The target is cyclic pyranopterin monophosphate synthase, from bacteria.

Target sequence: MKNFTHIKDKKASMVDISKKKITFRESKASGKIKFSKKTYLHIKKHGSPKGEIFSTARIASIQATKKTSELIPMCHNIDLNYINIEFTFVEKDLSILIESSVKTNNTTGVEMEALTAVSIAALTIYDMCKSTDKSIKITDIKLTYKSGGKSGTFPK

Starting binder sequence: SREEERFRRRSLREARRLLRRARHDPEMRRYLRLIREGVETLDVRPYRDDFERLLRYARRYLDRAERRARQ

Backbone model:
């Protein structure tokens, strides 16, 4: 069983990175936001009534990603070299697929930053559409790729 | 860069002007505060198109709202 690096015996603690090397780190995450058929088709044809849905979600998620250490207690504050969020309509599921990619040169990885980006983008889209659709679901938030660091690449 | 700083200054000026126009519209004010904070705190170069789209939407929204108020 692998040891948990953030928890020792009786209390949580931050990972000590004072002796780790700075290396290139990349993480990607994905998630879906699902709508009723009526709302899905409306967004695809006309956009959101509350503005540019994707630009708003992108800017909000980038701001939140830079503040991940303020939201997730055991994360280090990391300067990020690259943040990208892409949105894809998925007609089969009546959803928008949200995908993030985060890169840094640092002593720790950016998995939580990638996950935060997707999560906040999804919440932003939810907020912009909630008045017209009471059935919205955020699903399938997961890490899809990481590279760099001692743990190596995932998936291999 | 000088171009980035010019874009930042112009965008902040526009956002502030639009905030004054939106003084009685709480939802549009929240939207404009997101734009203002982003322009103030982010490297704006990779997101220039996003900020331009957001500002254009807000301006058009307020233009329409003001036209309705005059009719």
């Amino acid at each position: 069983m692998k040891n948990f690096t953030h928890i020792k015996d009786k209390k949580a603690s931050m990972v000590d990175i004072s002796k780790k090397k700075i290396t290139f780190r990349e993480s990607k995450a994905s998630g879906k936001i699902k709508f009723s058929k009526k709302t899905y088709l409306h967004i695809k044809k006309h956009g959101s009534p509350k503005g540019e849905i994707f630009s708003t979600a992108r800017i909000a998620s980038i701001q939140a990603t830079k503040k991940t250490s303020e939201l997730i207690p055991m994360c280090h504050n990391i300067d990020l070299n690259y943040i990208n969020i892409e949105f894809t309509f998925v007609e089969k599921d009546l959803s928008i697929l949200i995908e993030s990619s985060v890169k840094t040169n640092n002593t720790t990885g950016v998995e939580m930053e990638a996950l935060t980006a997707v999560s906040i983008a999804a919440l932003t889209i939810y907020d912009m559409c909630k008045s017209t659709d009471k059935s919205i679901k955020i699903t399938d938030i997961k890490l899809t790729y990481k590279s760099g660091g001692k743990s190596g690449t995932f998936p291999k | 860069s000088r171009e980035e700083e010019r874009f930042r200054r112009r965008s902040l000026r526009e956002a502030r002007r639009l905030l004054r126009r939106a003084r009685h519209d709480p939802e549009m004010r929240r939207y404009l505060r997101l734009i203002r904070e982003g322009v103030e705190t982010l490297d704006v170069r990779p997101y220039r198109d996003d900020f331009e789209r957001l500002l254009r939407y807000a301006r058009r929204y307020l233009d329409r709202a003001e036209r309705r108020a005059r009719q």

All structures and binding effects described here are computed predictions rather than experimental measurements.

Swapping in leucine in place of Phe51 and serine in place of Tyr57, both on the binder's third helix, is predicted to leave it a weaker binder. Leucine keeps the phenylalanine's contact with the target's Ile59. Serine gives up the tyrosine's packing against target Lys50 and Gly51 and only grazes Glu52. Both substitutions remove an aromatic ring, so we cannot assign the loss to either. The starting design remains the current lead.

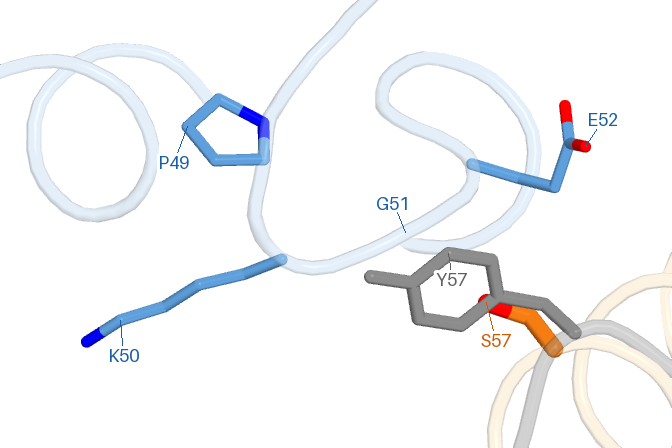
Serine in place of Tyr57 beside Pro49, Lys50, Gly51 and Glu52, with the old side chain gray, the new one orange and target residues blue. The close-ups each come from a single predicted structure, whose polar contacts are dashed; some don't hold up in repeat predictions, and the text doesn't count them.

The thing to know about isoleucine in place of Glu27, on the second helix, is that it leaves the modelled interaction about where it was. Neither side chain makes a lasting contact with the target, which probably explains the tolerance. Binder Arg53 loses its hydrogen bond to target Ser55 at no evident cost, and the lead is unchanged.

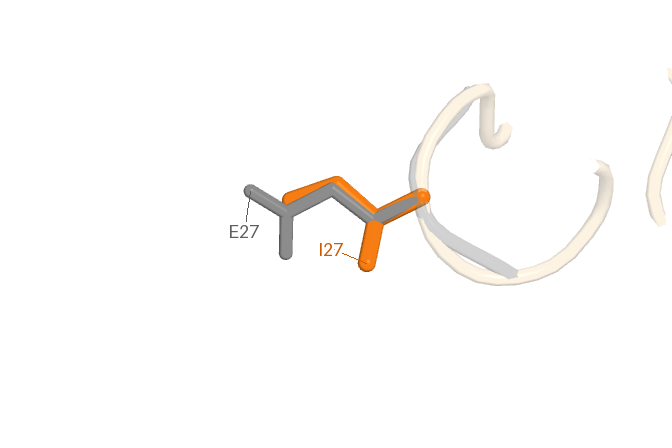
Isoleucine in place of Glu27, with the old binder overlaid on the new pose and no target residue near enough to draw.

The predicted outcome of phenylalanine in place of Gly38, together with glutamate in place of Asp50, is a large loss of binding, and the mutant cannot be placed reliably. Gly38, on the second helix, just brushes the target's Gln63. Asp50, on the third, lies against target Ser55 and Ile59, hydrogen bonds to that serine and forms a salt bridge with Arg58. The ring may be too bulky, or the longer acid may spoil that geometry; this mutant cannot tell us which.

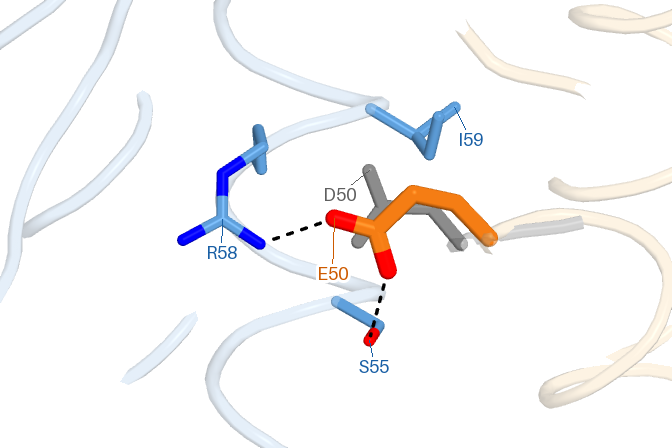
Glutamate in place of Asp50, with target Ser55, Arg58 and Ile59.

Swap in phenylalanine in place of Leu54, on the third helix, and the design is expected to bind much like the current lead. Leucine rests on the target's Ser55, Thr56 and Ile59, whereas the ring only skims Lys50, Glu52 and Thr56. Binder Arg53 loses its hydrogen bond to Ser55. New contacts may compensate: binder Glu27 meets target Lys50, while binder Arg30 and Tyr31 form a salt bridge and a hydrogen bond, respectively, with target Asp127. We keep leucine.

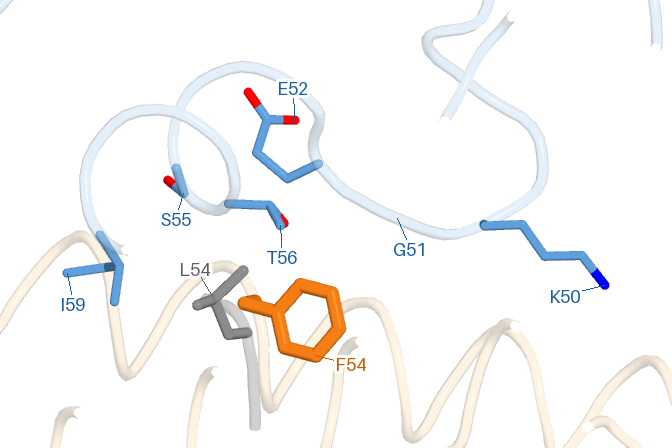
Phenylalanine in place of Leu54, with target Lys50, Gly51, Glu52, Ser55, Thr56 and Ile59.

With tryptophan in place of Phe51, predicted binding is reduced. The phenylalanine sits against the target's Ile59, but the mutant has no dependable pose from which to read contacts. Plausibly the larger indole does not fit the same space, and phenylalanine stays.

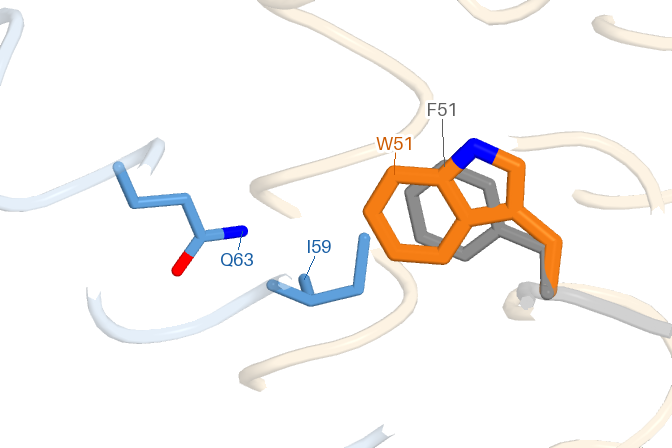
Tryptophan in place of Phe51, with target Ile59 and Gln63.

If we introduce glycine in place of Leu54, we see much looser predicted binding and no well-defined complex. Glycine has nothing to lay against the target's Ser55, Thr56 and Ile59. It also favors a helix poorly, so the cost could lie in both the interface and the binder's own fold.

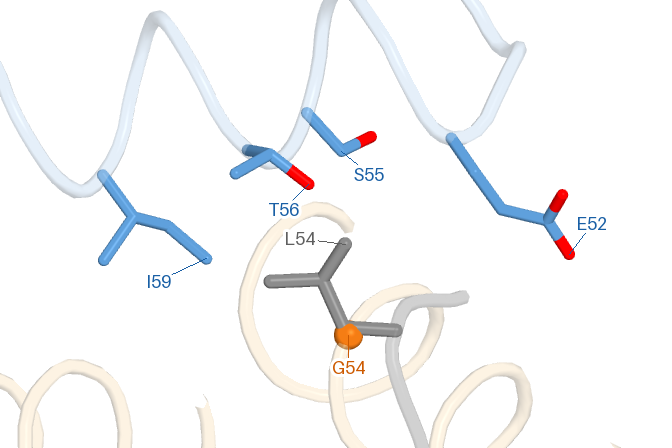
Glycine in place of Leu54, with target Glu52, Ser55, Thr56 and Ile59.

Swapping in asparagine in place of Tyr47, in the loop before the third helix, gives a weaker binder in the model. Tyrosine covers the target's Ile59 and Ile62, while asparagine reaches only Ile59. Binder Leu42 picks up Ile59, but Arg53 loses its hydrogen bond to target Ser55. A short polar amide is probably a poor cover for this hydrophobic patch. The starting design still leads.

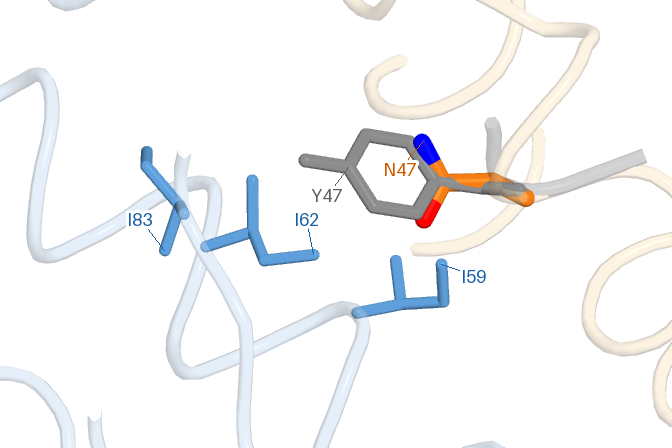
Asparagine in place of Tyr47, with target Ile59, Ile62 and Ile83.

The thing to know about leucine in place of Tyr47, paired with phenylalanine in place of Tyr57, is that it strengthens the predicted interaction. Leucine holds on to the target's Ile59 and Ile62 and adds Arg58, whose long aliphatic stem can serve as a packing surface. Phe57 trades target Lys50 and Gly51 for a glancing contact with Glu52. The loop contacts look favorable, but neither substitution is isolated here. Both carry forward, and this mutant becomes the current lead.

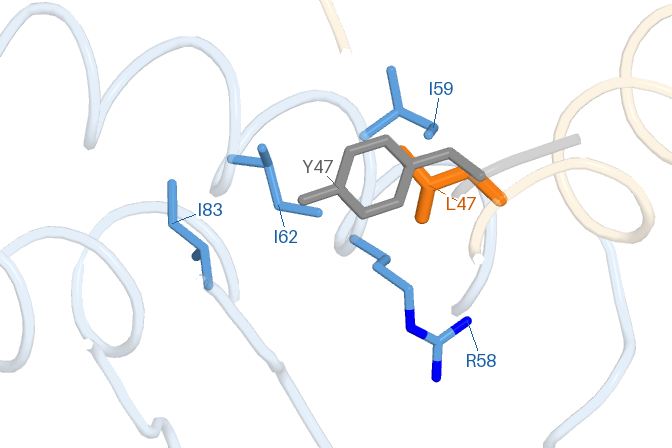
Leucine in place of Tyr47, with target Arg58, Ile59, Ile62 and Ile83.

The computed outcome of tryptophan in place of Phe51, now on this new lead, is a large loss of binding. Phenylalanine still rests on the target's Ile59, and tryptophan again leaves the pose uncertain. A loss in both backgrounds suggests a real limit on size here.

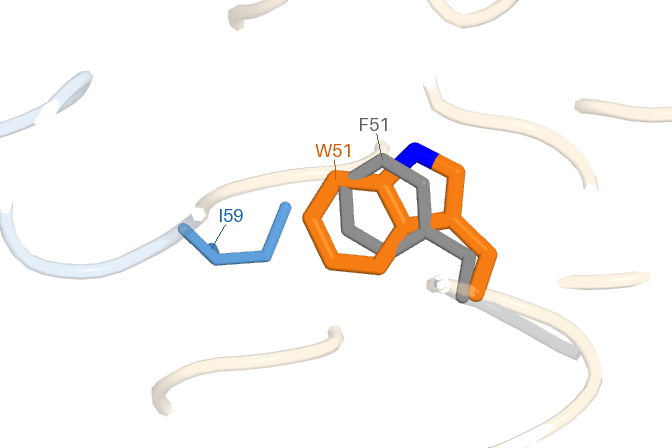
Tryptophan in place of Phe51, with target Ile59.

Swap in tyrosine in place of Leu42, in the same loop as Leu47, and the design ends up a far weaker predicted binder. Leucine nestles against the target's Ile62, Gln63 and Lys66. The mutant yields no trustworthy pose, so I can only infer that a long, rigid ring with a hydroxyl suits that spot badly.

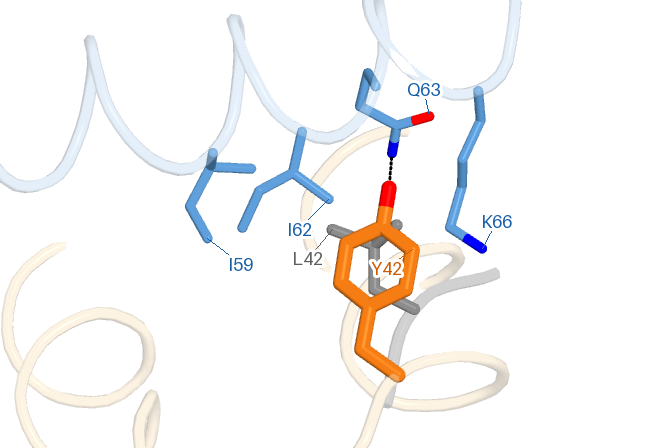
Tyrosine in place of Leu42, with target Ile59, Ile62, Gln63 and Lys66.

With asparagine in place of Leu47, modelled binding is sharply reduced. The side chain lets go of the target's Arg58 and Ile62, keeping only Ile59. As before, binder Leu42 gains Ile59 and Arg53 loses its hydrogen bond to target Ser55. Asparagine now trails both tyrosine and leucine, which argues for broad nonpolar coverage at this position.

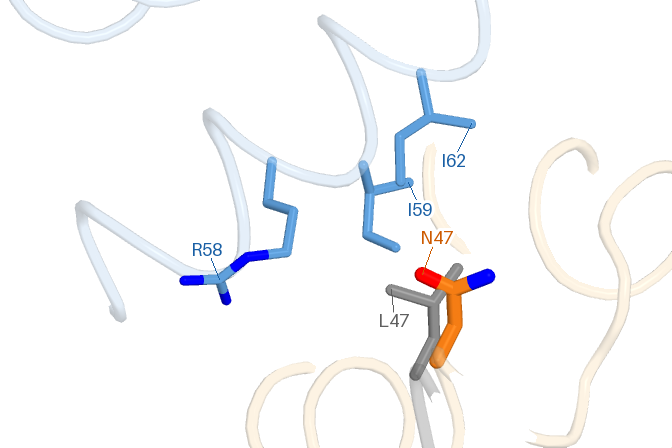
Asparagine in place of Leu47, with target Arg58, Ile59 and Ile62.

If we introduce isoleucine in place of Leu54, predicted binding holds steady. Isoleucine keeps the target's Ser55 but drops Thr56 and Ile59, and binder Glu37 no longer leans on target Gln63. The full reach of leucine seems dispensable here, though with no gain the lead stays as it is.

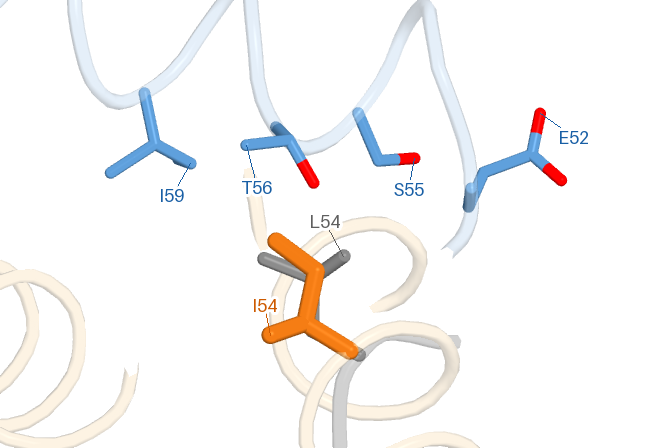
Isoleucine in place of Leu54, with target Glu52, Ser55, Thr56 and Ile59.

Swapping in isoleucine in place of Leu47 is expected to leave the binder weaker. It still meets the target's Ile59 and Ile62 but misses Arg58, and binder Glu37 loses its packing against target Gln63. These side chains are isomers, so shape probably matters: branching next to the backbone may fit this loop site less well.

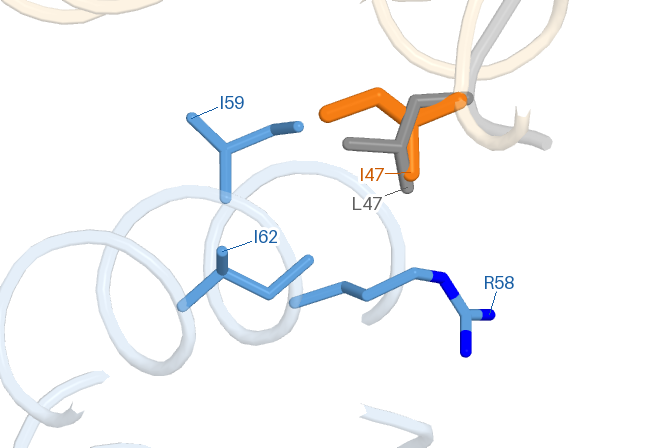
Isoleucine in place of Leu47, with target Arg58, Ile59 and Ile62.

The thing to know about lysine in place of Phe57 is that it weakens the computed interaction. Lysine lies against the target's Glu52, which the ring only grazes, but no salt bridge appears despite the opposite charges. The contacts do not explain the loss, and phenylalanine stays.

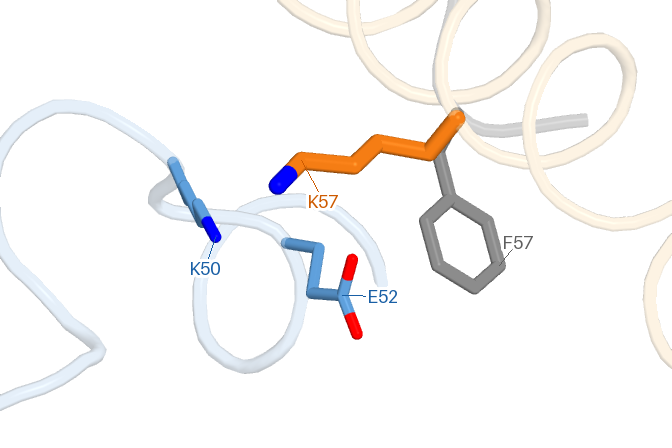
Lysine in place of Phe57, with target Lys50 and Glu52.

The predicted outcome of leucine in place of Glu37, on the second helix, is a loss of binding. Both side chains rest on the target's Gln63, but only glutamate can form the salt bridge with Lys67. Binder Asp50 also slips off target Ile59. The missing charge pair is the likeliest cause, and glutamate is retained.

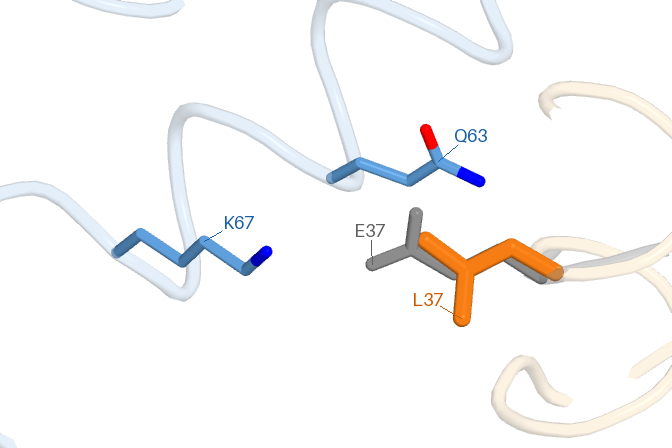
Leucine in place of Glu37, with target Gln63 and Lys67.

Swap in valine in place of Leu54 and the design ends up a stronger predicted binder. Valine keeps the target's Ser55 and Ile59 while giving up Thr56, and binder Leu47 loses its contact with Ile59, so the gain does not come from added contacts. Perhaps a compact side chain seats the helix more comfortably while still supplying the packing that glycine cannot. Valine joins the current lead.

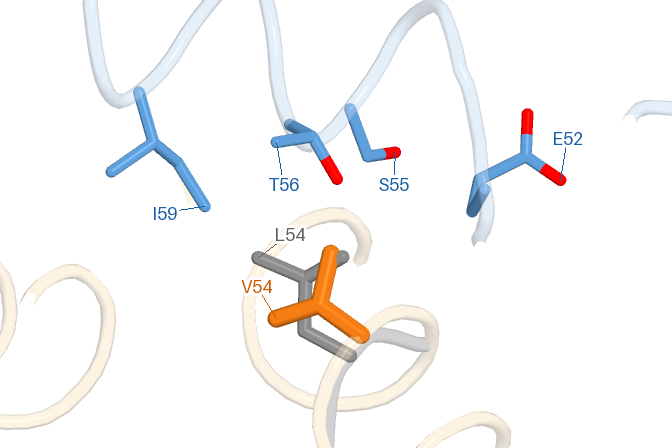
Valine in place of Leu54, with target Glu52, Ser55, Thr56 and Ile59.

With phenylalanine in place of Leu34, on the second helix, predicted binding is enhanced. In the current lead, leucine rests on the target's Ala60 and has a backbone hydrogen bond with Gln63. Phenylalanine lacks that bond but spreads across Thr56, Ile59 and Ala60, and this wider nonpolar contact probably accounts for the gain. On the third helix, Phe57 shifts from target Lys50 and Gly51 onto Glu52, which Arg53 releases. This mutant becomes the current lead.

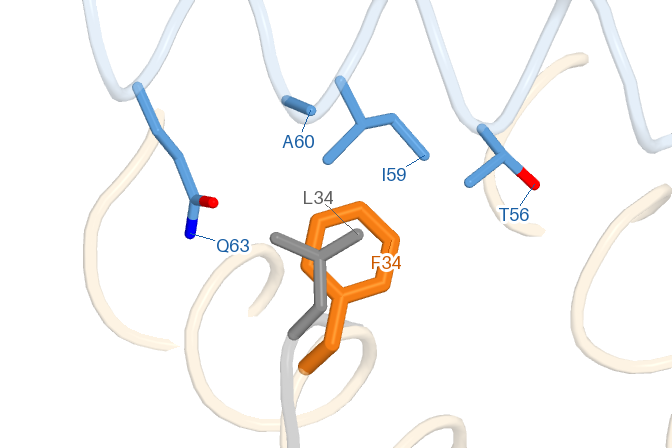
Phenylalanine in place of Leu34, with target Thr56, Ile59, Ala60 and Gln63.

If we introduce alanine in place of Gly38, we see essentially steady binding in the model. Glycine just brushes the target's Gln63, and alanine only lightly touches Ile59 and Gln63. There seems to be room for a methyl group but little to gain from it, so glycine remains.

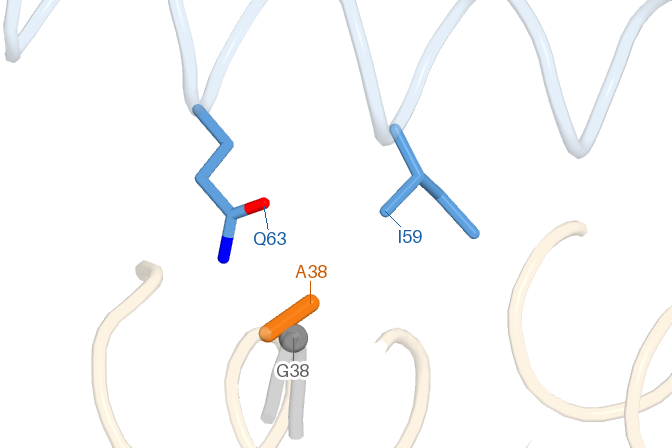
Alanine in place of Gly38, with target Ile59 and Gln63.

The best design overall carries phenylalanine in place of Leu34, leucine in place of Tyr47, valine in place of Leu54 and phenylalanine in place of Tyr57. It is predicted to bind far better than the starting design, with a confidently modelled interface.

Final binder sequence: SREEERFRRRSLREARRLLRRARHDPEMRRYLRFIREGVETLDVRPLRDDFERVLRFARRYLDRAERRARQ

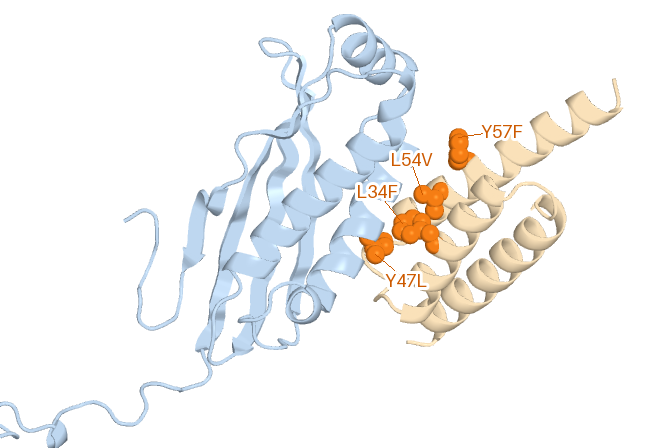
The whole final complex, with the target pale blue, the binder pale orange and the side chains that differ from the start as orange spheres.

What the predictions favor against this target is well-fitted nonpolar cover for the helical face around its Ile59 and Ile62. On the binder, that means a broad ring at position 34, spanning target Thr56, Ile59 and Ala60, with phenylalanine at 51 and a compact valine at 54 also meeting Ile59. In the loop, leucine suits position 42, against target Ile62, Gln63 and Lys66, and position 47, against Arg58 and Ile62. Phenylalanine at 57, beside target Glu52, does better than lysine.

Polar contacts border this core. The predictions favor an acid at binder position 37 to pair with target Lys67. The best design also keeps Asp50 bonded to target Ser55 and Arg58, Tyr31 hydrogen bonded to target Thr56, and Arg53 hydrogen bonded to the backbone of target Lys50, though none of these residues is varied alone.

The models argue against extra bulk at binder positions 42 and 51, asparagine or isoleucine at 47, glycine at 54 and loss of the charge at 37. Phenylalanine at 38 and glutamate at 50 are disfavored together, with their separate effects unknown.